Fitting a helical minibinder to a bacterial cupin

A surface that mixes arginines with nonpolar side chains poses a double chemical problem: a binder has to accommodate charged groups that prefer water while covering neighbors that avoid it. The site studied here, on a bacterial quercetin dioxygenase-like cupin family protein, presented that mixture across its strands and loops.

Target sequence: MRPNQYGMLQSTLVAMTLLAVPAVGQAQTIVKYNAIVAKPGPAATFTGRVTVRRLTSATPPGQAGTALVTFAPGARSNWHTHPAGQTLHVMRGCGWTQEWGGPVALICRGDTVYVKPGVRHWHGSTTTTGMSHLAISETLDGKNVNWLEPVTDTQFKGPRR

Starting minibinder, 63 residues: MTKDELFELLLEPVEVEFERLVEEPVKASGGKISIPDFEKHAKEVGKELEAIKKEIKKLVDAL

All structures and binding outcomes here were computed, and none was measured.

In the starting model, the binder's first helix formed salt bridges from Glu19 to target Arg92 and from Glu23 to target Arg109, while its Val22 and Val26 rested against target Thr129 and Cys108, respectively. On the second helix, binder Ile35, Phe38 and Glu39 together covered a patch that included target Cys94, Trp96 and Leu106. Each step mutated the current lead, meaning the best binder so far, and was compared with it.

Step 1. The predicted effect of Glu19 to Lys with Glu23 to Asp was unfavorable. The glutamates had paired with target Arg92 and Arg109, and the variant could not be placed reliably. Reversing one charge and shortening the other side chain may both have mattered, but their effects could not be separated.

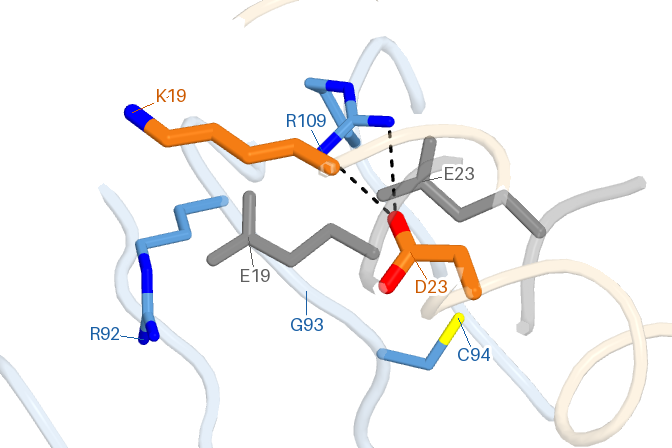
Binder Glu19 to Lys and Glu23 to Asp near target Arg92 and Arg109, with old side chains gray, new ones orange and target residues blue. These views use one predicted model apiece and draw its polar contacts as dashes; the text follows the consensus of the predictions, so the two can differ.

Step 2. For Glu23 to Asn, the computed binding outlook was negative. Glu23 had lain against target Arg109 and formed a salt bridge with it, whereas the variant had no dependable bound model. Asparagine is shorter and neutral, so lost reach or charge was a plausible cause. The starting design remained the current lead.

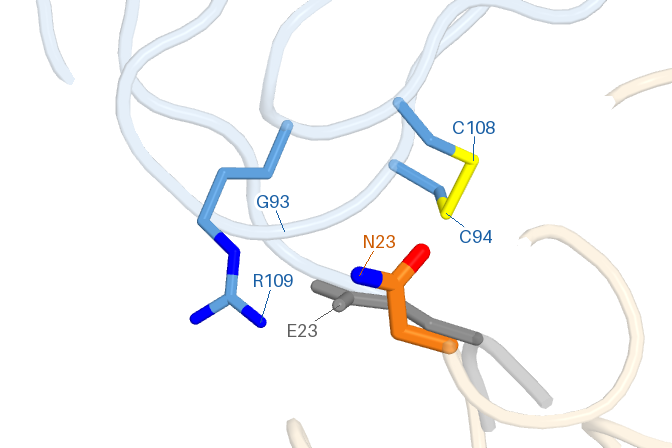
Binder Glu23 to Asn near target Gly93, Cys108 and Arg109.

Step 3. Here Glu19 to Ser raised predicted binding greatly. Serine replaced the salt bridge to target Arg92 with a hydrogen bond and settled against target Gly130. The binder shifted: its Glu15 paired with target Arg49, and its Val16 and Arg20 met target Arg92, although its Ile35 lost contact with target Val104 and Ala105 and a backbone hydrogen bond to target Arg161. The smaller side chain apparently let more of the first helix engage. This became the current lead.

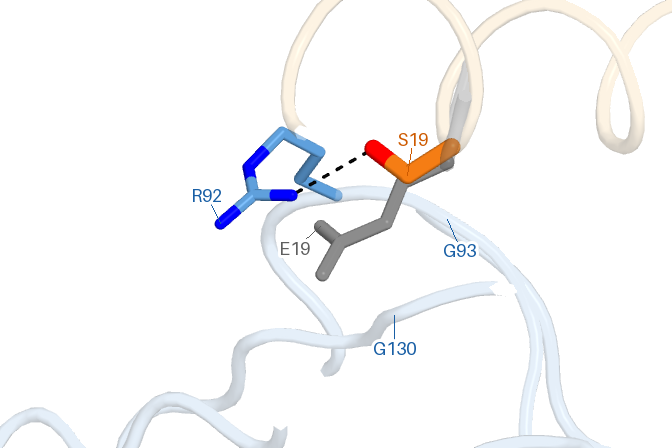
Binder Glu19 to Ser near target Arg92, Gly93 and Gly130.

Step 4. In this binder, Phe38 to Arg sharply reduced modelled binding. The phenyl ring had sat against target Cys94, Trp96, Leu106 and Thr126, and no convincing placement emerged with arginine. Burying a charge in that largely nonpolar patch was probably costly.

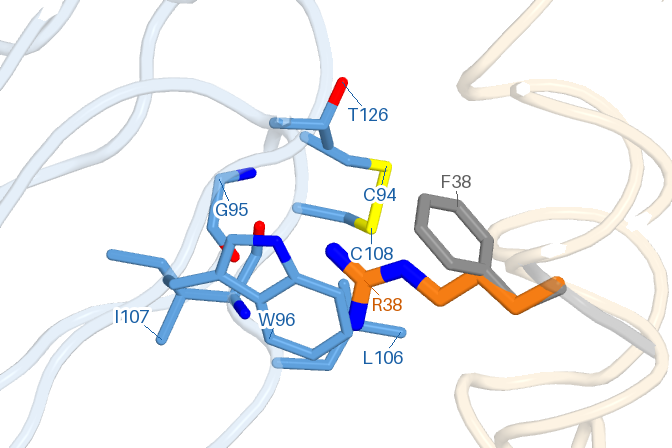
Binder Phe38 to Arg near target Cys94, Trp96, Leu106 and Thr126.

Step 5. The takeaway for Val26 to Phe was that predicted binding deteriorated. Valine had touched target Cys108 from the first helix; phenylalanine kept that contact and also reached target Asp111. A bulky nonpolar ring beside a carboxylate may have been a poor match, despite the added contact.

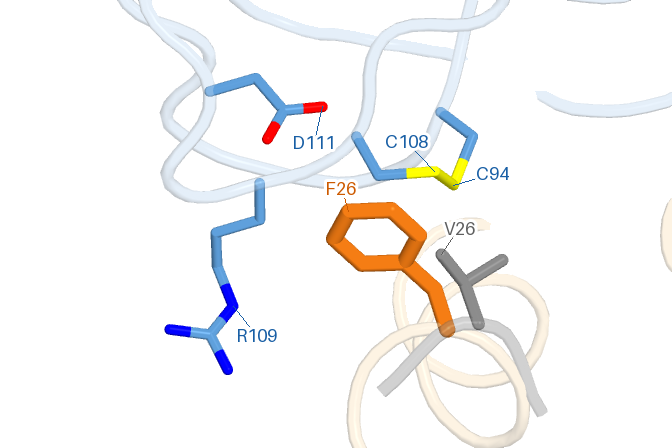
Binder Val26 to Phe near target Cys108 and Asp111.

Step 6. The variant combining Glu23 to Leu and Phe38 to Tyr was predicted to bind far less strongly than the current lead. Its position on the target was uncertain. Leucine could supply neither Glu23's salt bridge to target Arg109 nor its hydrogen bond to the backbone of target Gly93, and tyrosine added a hydroxyl to the ring that had faced target Leu106. Either mutation could have been responsible.

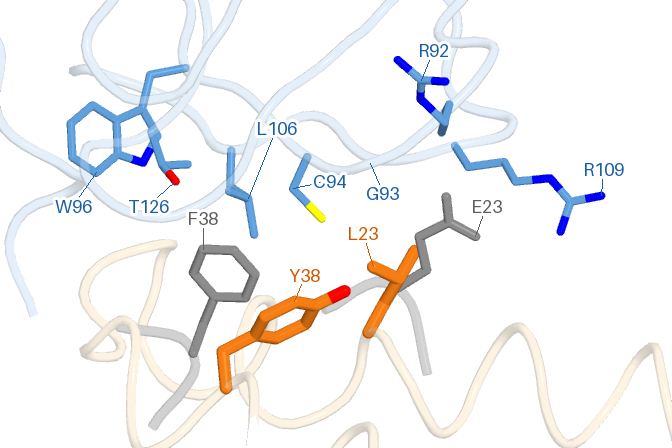
Binder Glu23 to Leu and Phe38 to Tyr near target Gly93, Trp96, Leu106 and Arg109.

Step 7. The computed effect of Phe38 to Leu on binding was strongly unfavorable. No reliable complex replaced the one in which the ring met target Cys94, Trp96, Leu106 and Thr126. Leucine is nonpolar but smaller and branched, suggesting that this patch needed size and shape as well as hydrophobicity.

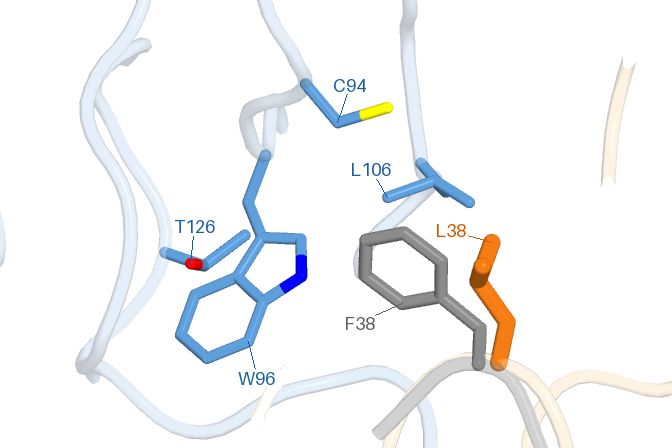
Binder Phe38 to Leu near target Cys94, Trp96, Leu106 and Thr126.

Step 8. For Lys27 to Ser, the predicted binding outlook was strongly negative. This first-helix lysine had been close to the like-charged target Arg109, which serine only grazed. Elsewhere, binder Ile35 traded target Trp96 for Pro159, while binder Ser19 and Val22 lost touch with target Gly130 and Gly93, respectively. Removing a repulsion would ordinarily help, so the local contacts did not explain the result.

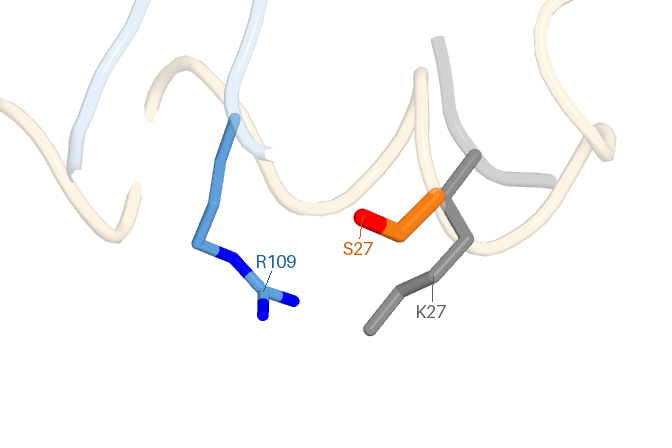
Binder Lys27 to Ser near target Arg109.

Step 9. Here Phe38 to Asn lowered expected binding steeply. The variant had no well-defined bound arrangement. A small polar amide was probably unable to replace the broad ring surface that had covered target Cys94, Trp96 and Leu106.

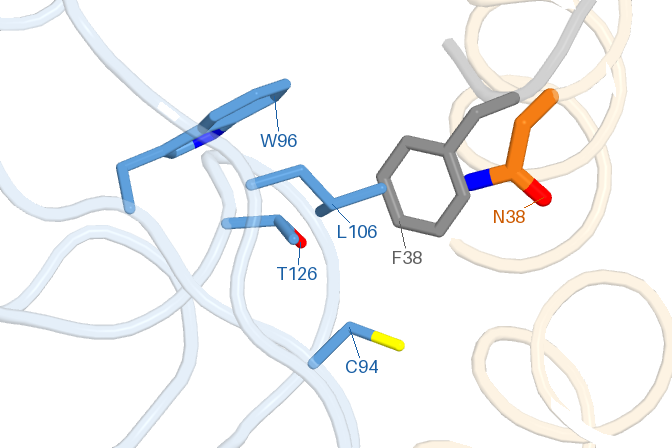
Binder Phe38 to Asn near target Cys94, Trp96, Leu106 and Thr126.

Step 10. In this binder, Phe18 to Ala boosted predicted binding. The first-helix phenylalanine had made no consistent target contact, and alanine only brushed target Thr129, while binder Val22 lost its contact with target Gly93. Trimming bulk beside the interface may have eased the fit, though the contacts offered no clear explanation. The current lead now carried Ala18 and Ser19.

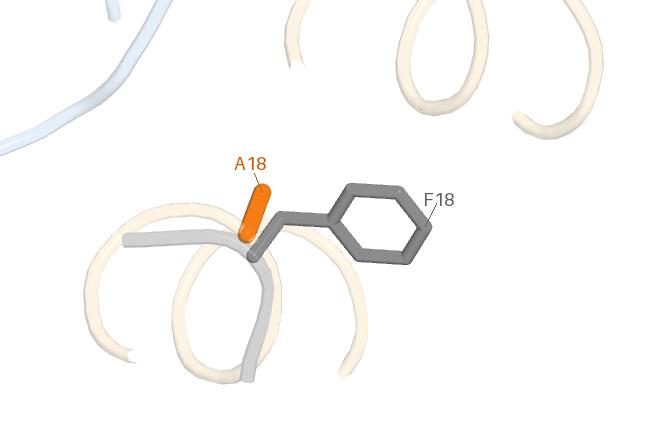
Binder Phe18 to Ala, with no target residue close enough to be drawn.

Step 11. The takeaway for Ser19 to Gln was that modelled binding deteriorated badly. Like serine, glutamine hydrogen-bonded to target Arg92 and touched target Gly130. It also lay against target Arg92 and Gly93, but binder Arg20 lost its own contact with that arginine. The longer side chain seemed to make its contacts at a neighbor's expense.

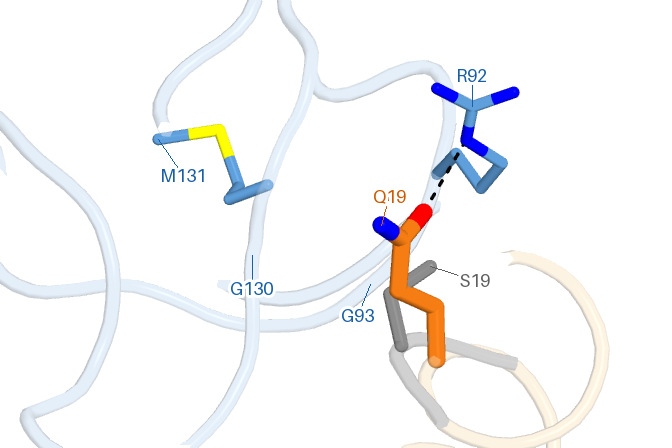
Binder Ser19 to Gln near target Arg92, Gly93 and Gly130.

Step 12. With Glu39 to Lys and Ala42 to Lys, the binder was expected to bind far more weakly than the current lead. On the second helix, Glu39 had touched target Trp96 and paired with target Arg160, and Ala42 had made a backbone hydrogen bond to target Thr128. The variant could not be positioned with confidence. Charge repulsion or crowding was plausible, but neither mutation was tested alone.

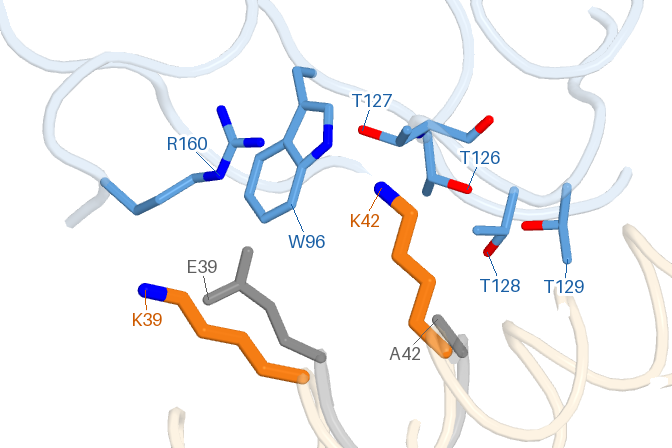
Binder Glu39 to Lys and Ala42 to Lys near target Trp96, Thr128 and Arg160.

Step 13. The predicted effect of Glu15 to Ile was highly unfavorable. The salt bridge to target Arg49 disappeared, and isoleucine scarcely reached target Arg92. Binder Ser19 now leaned on that arginine without its hydrogen bond and left target Gly130, while binder Arg20 lost contact with target Arg92. The glutamate had probably helped hold this stretch of helix in position.

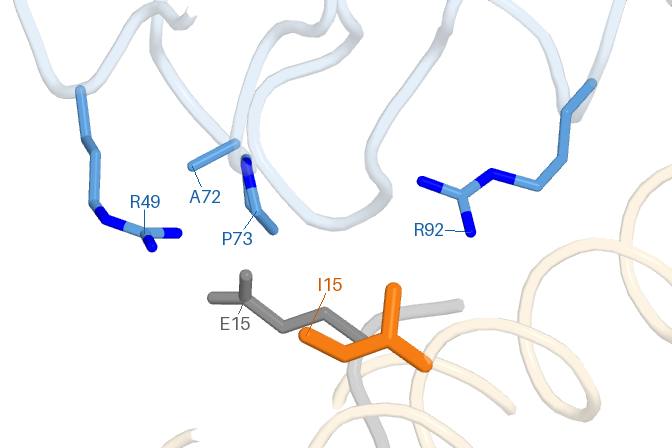
Binder Glu15 to Ile near target Arg49, Pro73 and Arg92.

Step 14. For Ser19 to Glu, the modelled binding outlook was very negative. The original salt bridge to target Arg92 returned, as did contacts from binder Ile35 and Phe38 to target Val104 and Thr129, respectively. However, binder Glu15 lost target Arg49, and binder Val16 and Arg20 lost target Arg92. This mirrored step 3, suggesting that the salt bridge was worth less than the surrounding contacts it displaced.

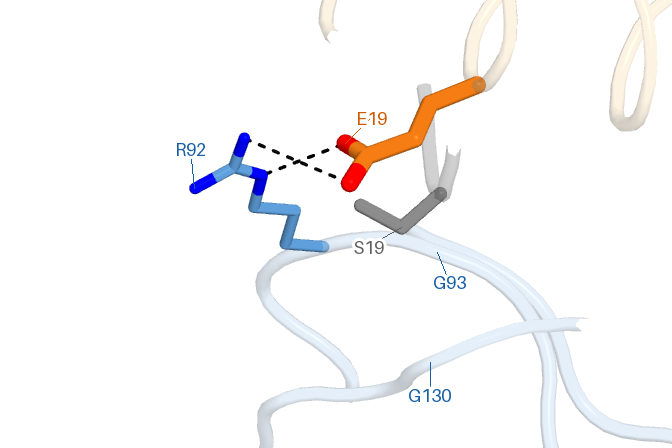
Binder Ser19 to Glu near target Arg92, Gly93 and Gly130.

Step 15. Here Gly46 to Gln lowered computed binding substantially. On the second helix, glycine had skimmed target Thr128 and Thr129, and glutamine skimmed only the former. Binder Glu15 lost its salt bridge to target Arg49, binder Val16 left target Arg92, and binder Ser19 touched that arginine without a hydrogen bond. The added bulk may have nudged the first helix out of place.

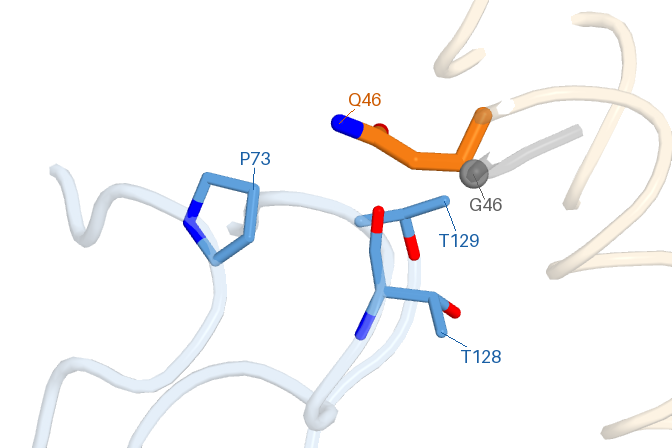
Binder Gly46 to Gln near target Pro73, Thr128 and Thr129.

Step 16. In the binder now carrying Ala18, Phe38 to Leu greatly reduced predicted binding. As in step 7, no trustworthy placement emerged once the ring against target Cys94, Trp96, Leu106 and Thr126 was gone. Leucine appeared to fill this patch poorly in either background.

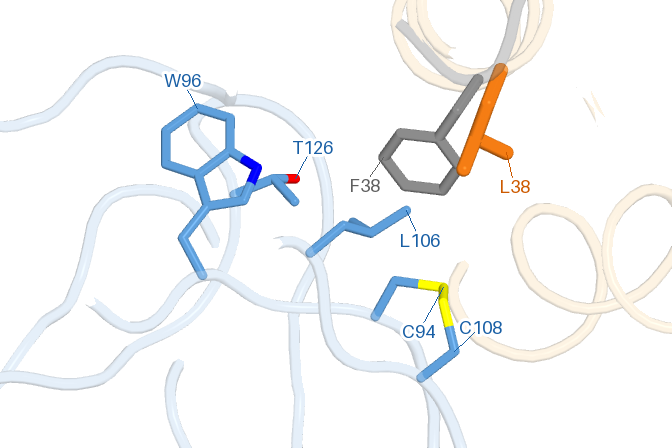
Binder Phe38 to Leu near target Cys94, Trp96, Leu106 and Cys108.

Step 17. The takeaway for Phe38 to Met was that expected binding deteriorated severely. Methionine still reached target Cys94 and Leu106 but missed target Trp96 and Thr126. A slim, flexible chain was apparently a poor substitute for a broad, rigid ring.

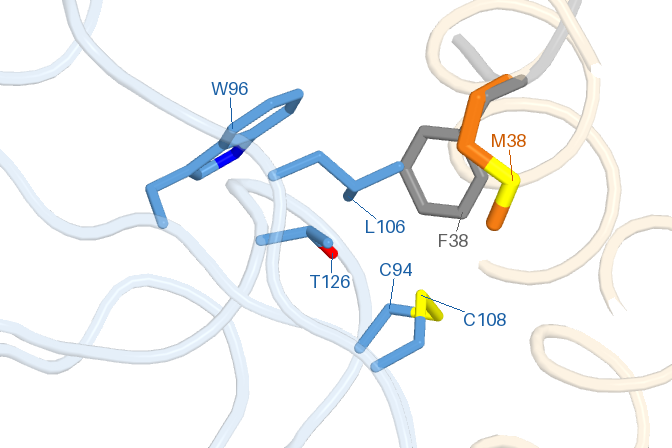
Binder Phe38 to Met near target Cys94, Trp96, Leu106 and Thr126.

Step 18. The variant with Ile35 to Tyr and Phe38 to Trp was predicted to bind more strongly than the current lead. Isoleucine had touched target Trp96, Leu106, Arg160 and Arg161; tyrosine hydrogen-bonded to target Trp96 and rested on target Leu106 and Pro159. Binder Trp38 kept the old ring's contacts except target Trp96. Binder Glu39 lost target Trp96 and Arg160, and binder Ala42 lost its hydrogen bond to target Thr128. The aromatic pair may have suited the patch well enough to outweigh those losses, though neither could be credited alone. Both were kept.

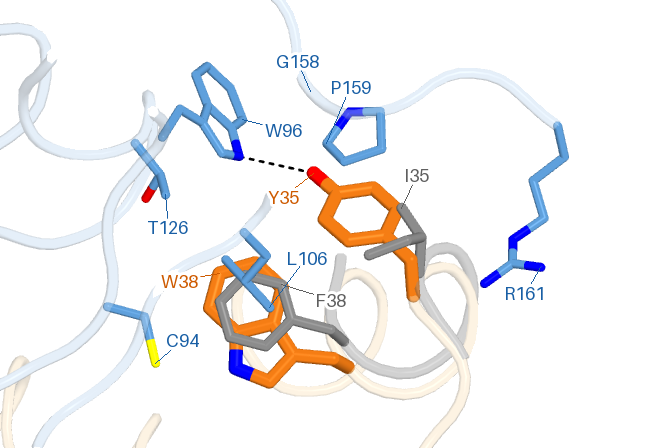
Binder Ile35 to Tyr and Phe38 to Trp near target Cys94, Trp96, Leu106 and Pro159.

The best design overall combined Phe18 to Ala, Glu19 to Ser, Ile35 to Tyr and Phe38 to Trp. Its interface was modelled with confidence, and its predicted binding was far better than that of the start.

Final sequence: MTKDELFELLLEPVEVEASRLVEEPVKASGGKISYPDWEKHAKEVGKELEAIKKEIKKLVDAL

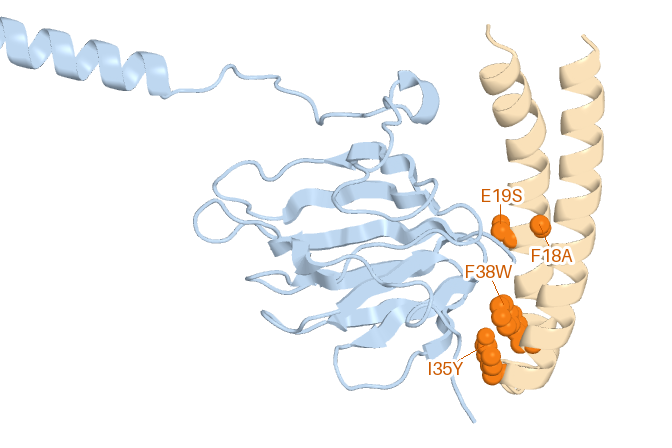
The whole final complex, with the target pale blue, the binder pale orange and side chains that differ from the start as orange spheres.

On the binder's first helix, the predictions favored glutamates at positions 15 and 23, facing target Arg49 and Arg109. Between them, they favored a small hydrogen-bonding serine at 19, with binder Val16 and Arg20 joining it around target Arg92. On the second helix, they favored a large aromatic ring at 38 against target Cys94, Leu106 and Thr126, best of all tryptophan accompanied by tyrosine at 35 to hydrogen-bond with target Trp96.

The predictions disfavored longer side chains at binder position 19, nonaromatic residues at 38, loss of either Glu15 or Glu23, serine in place of Lys27, and lysines at 39 and 42 together. Around the main contacts they favored modest size, with binder Ala18, Val26 and Gly46 each outperforming a bulkier alternative.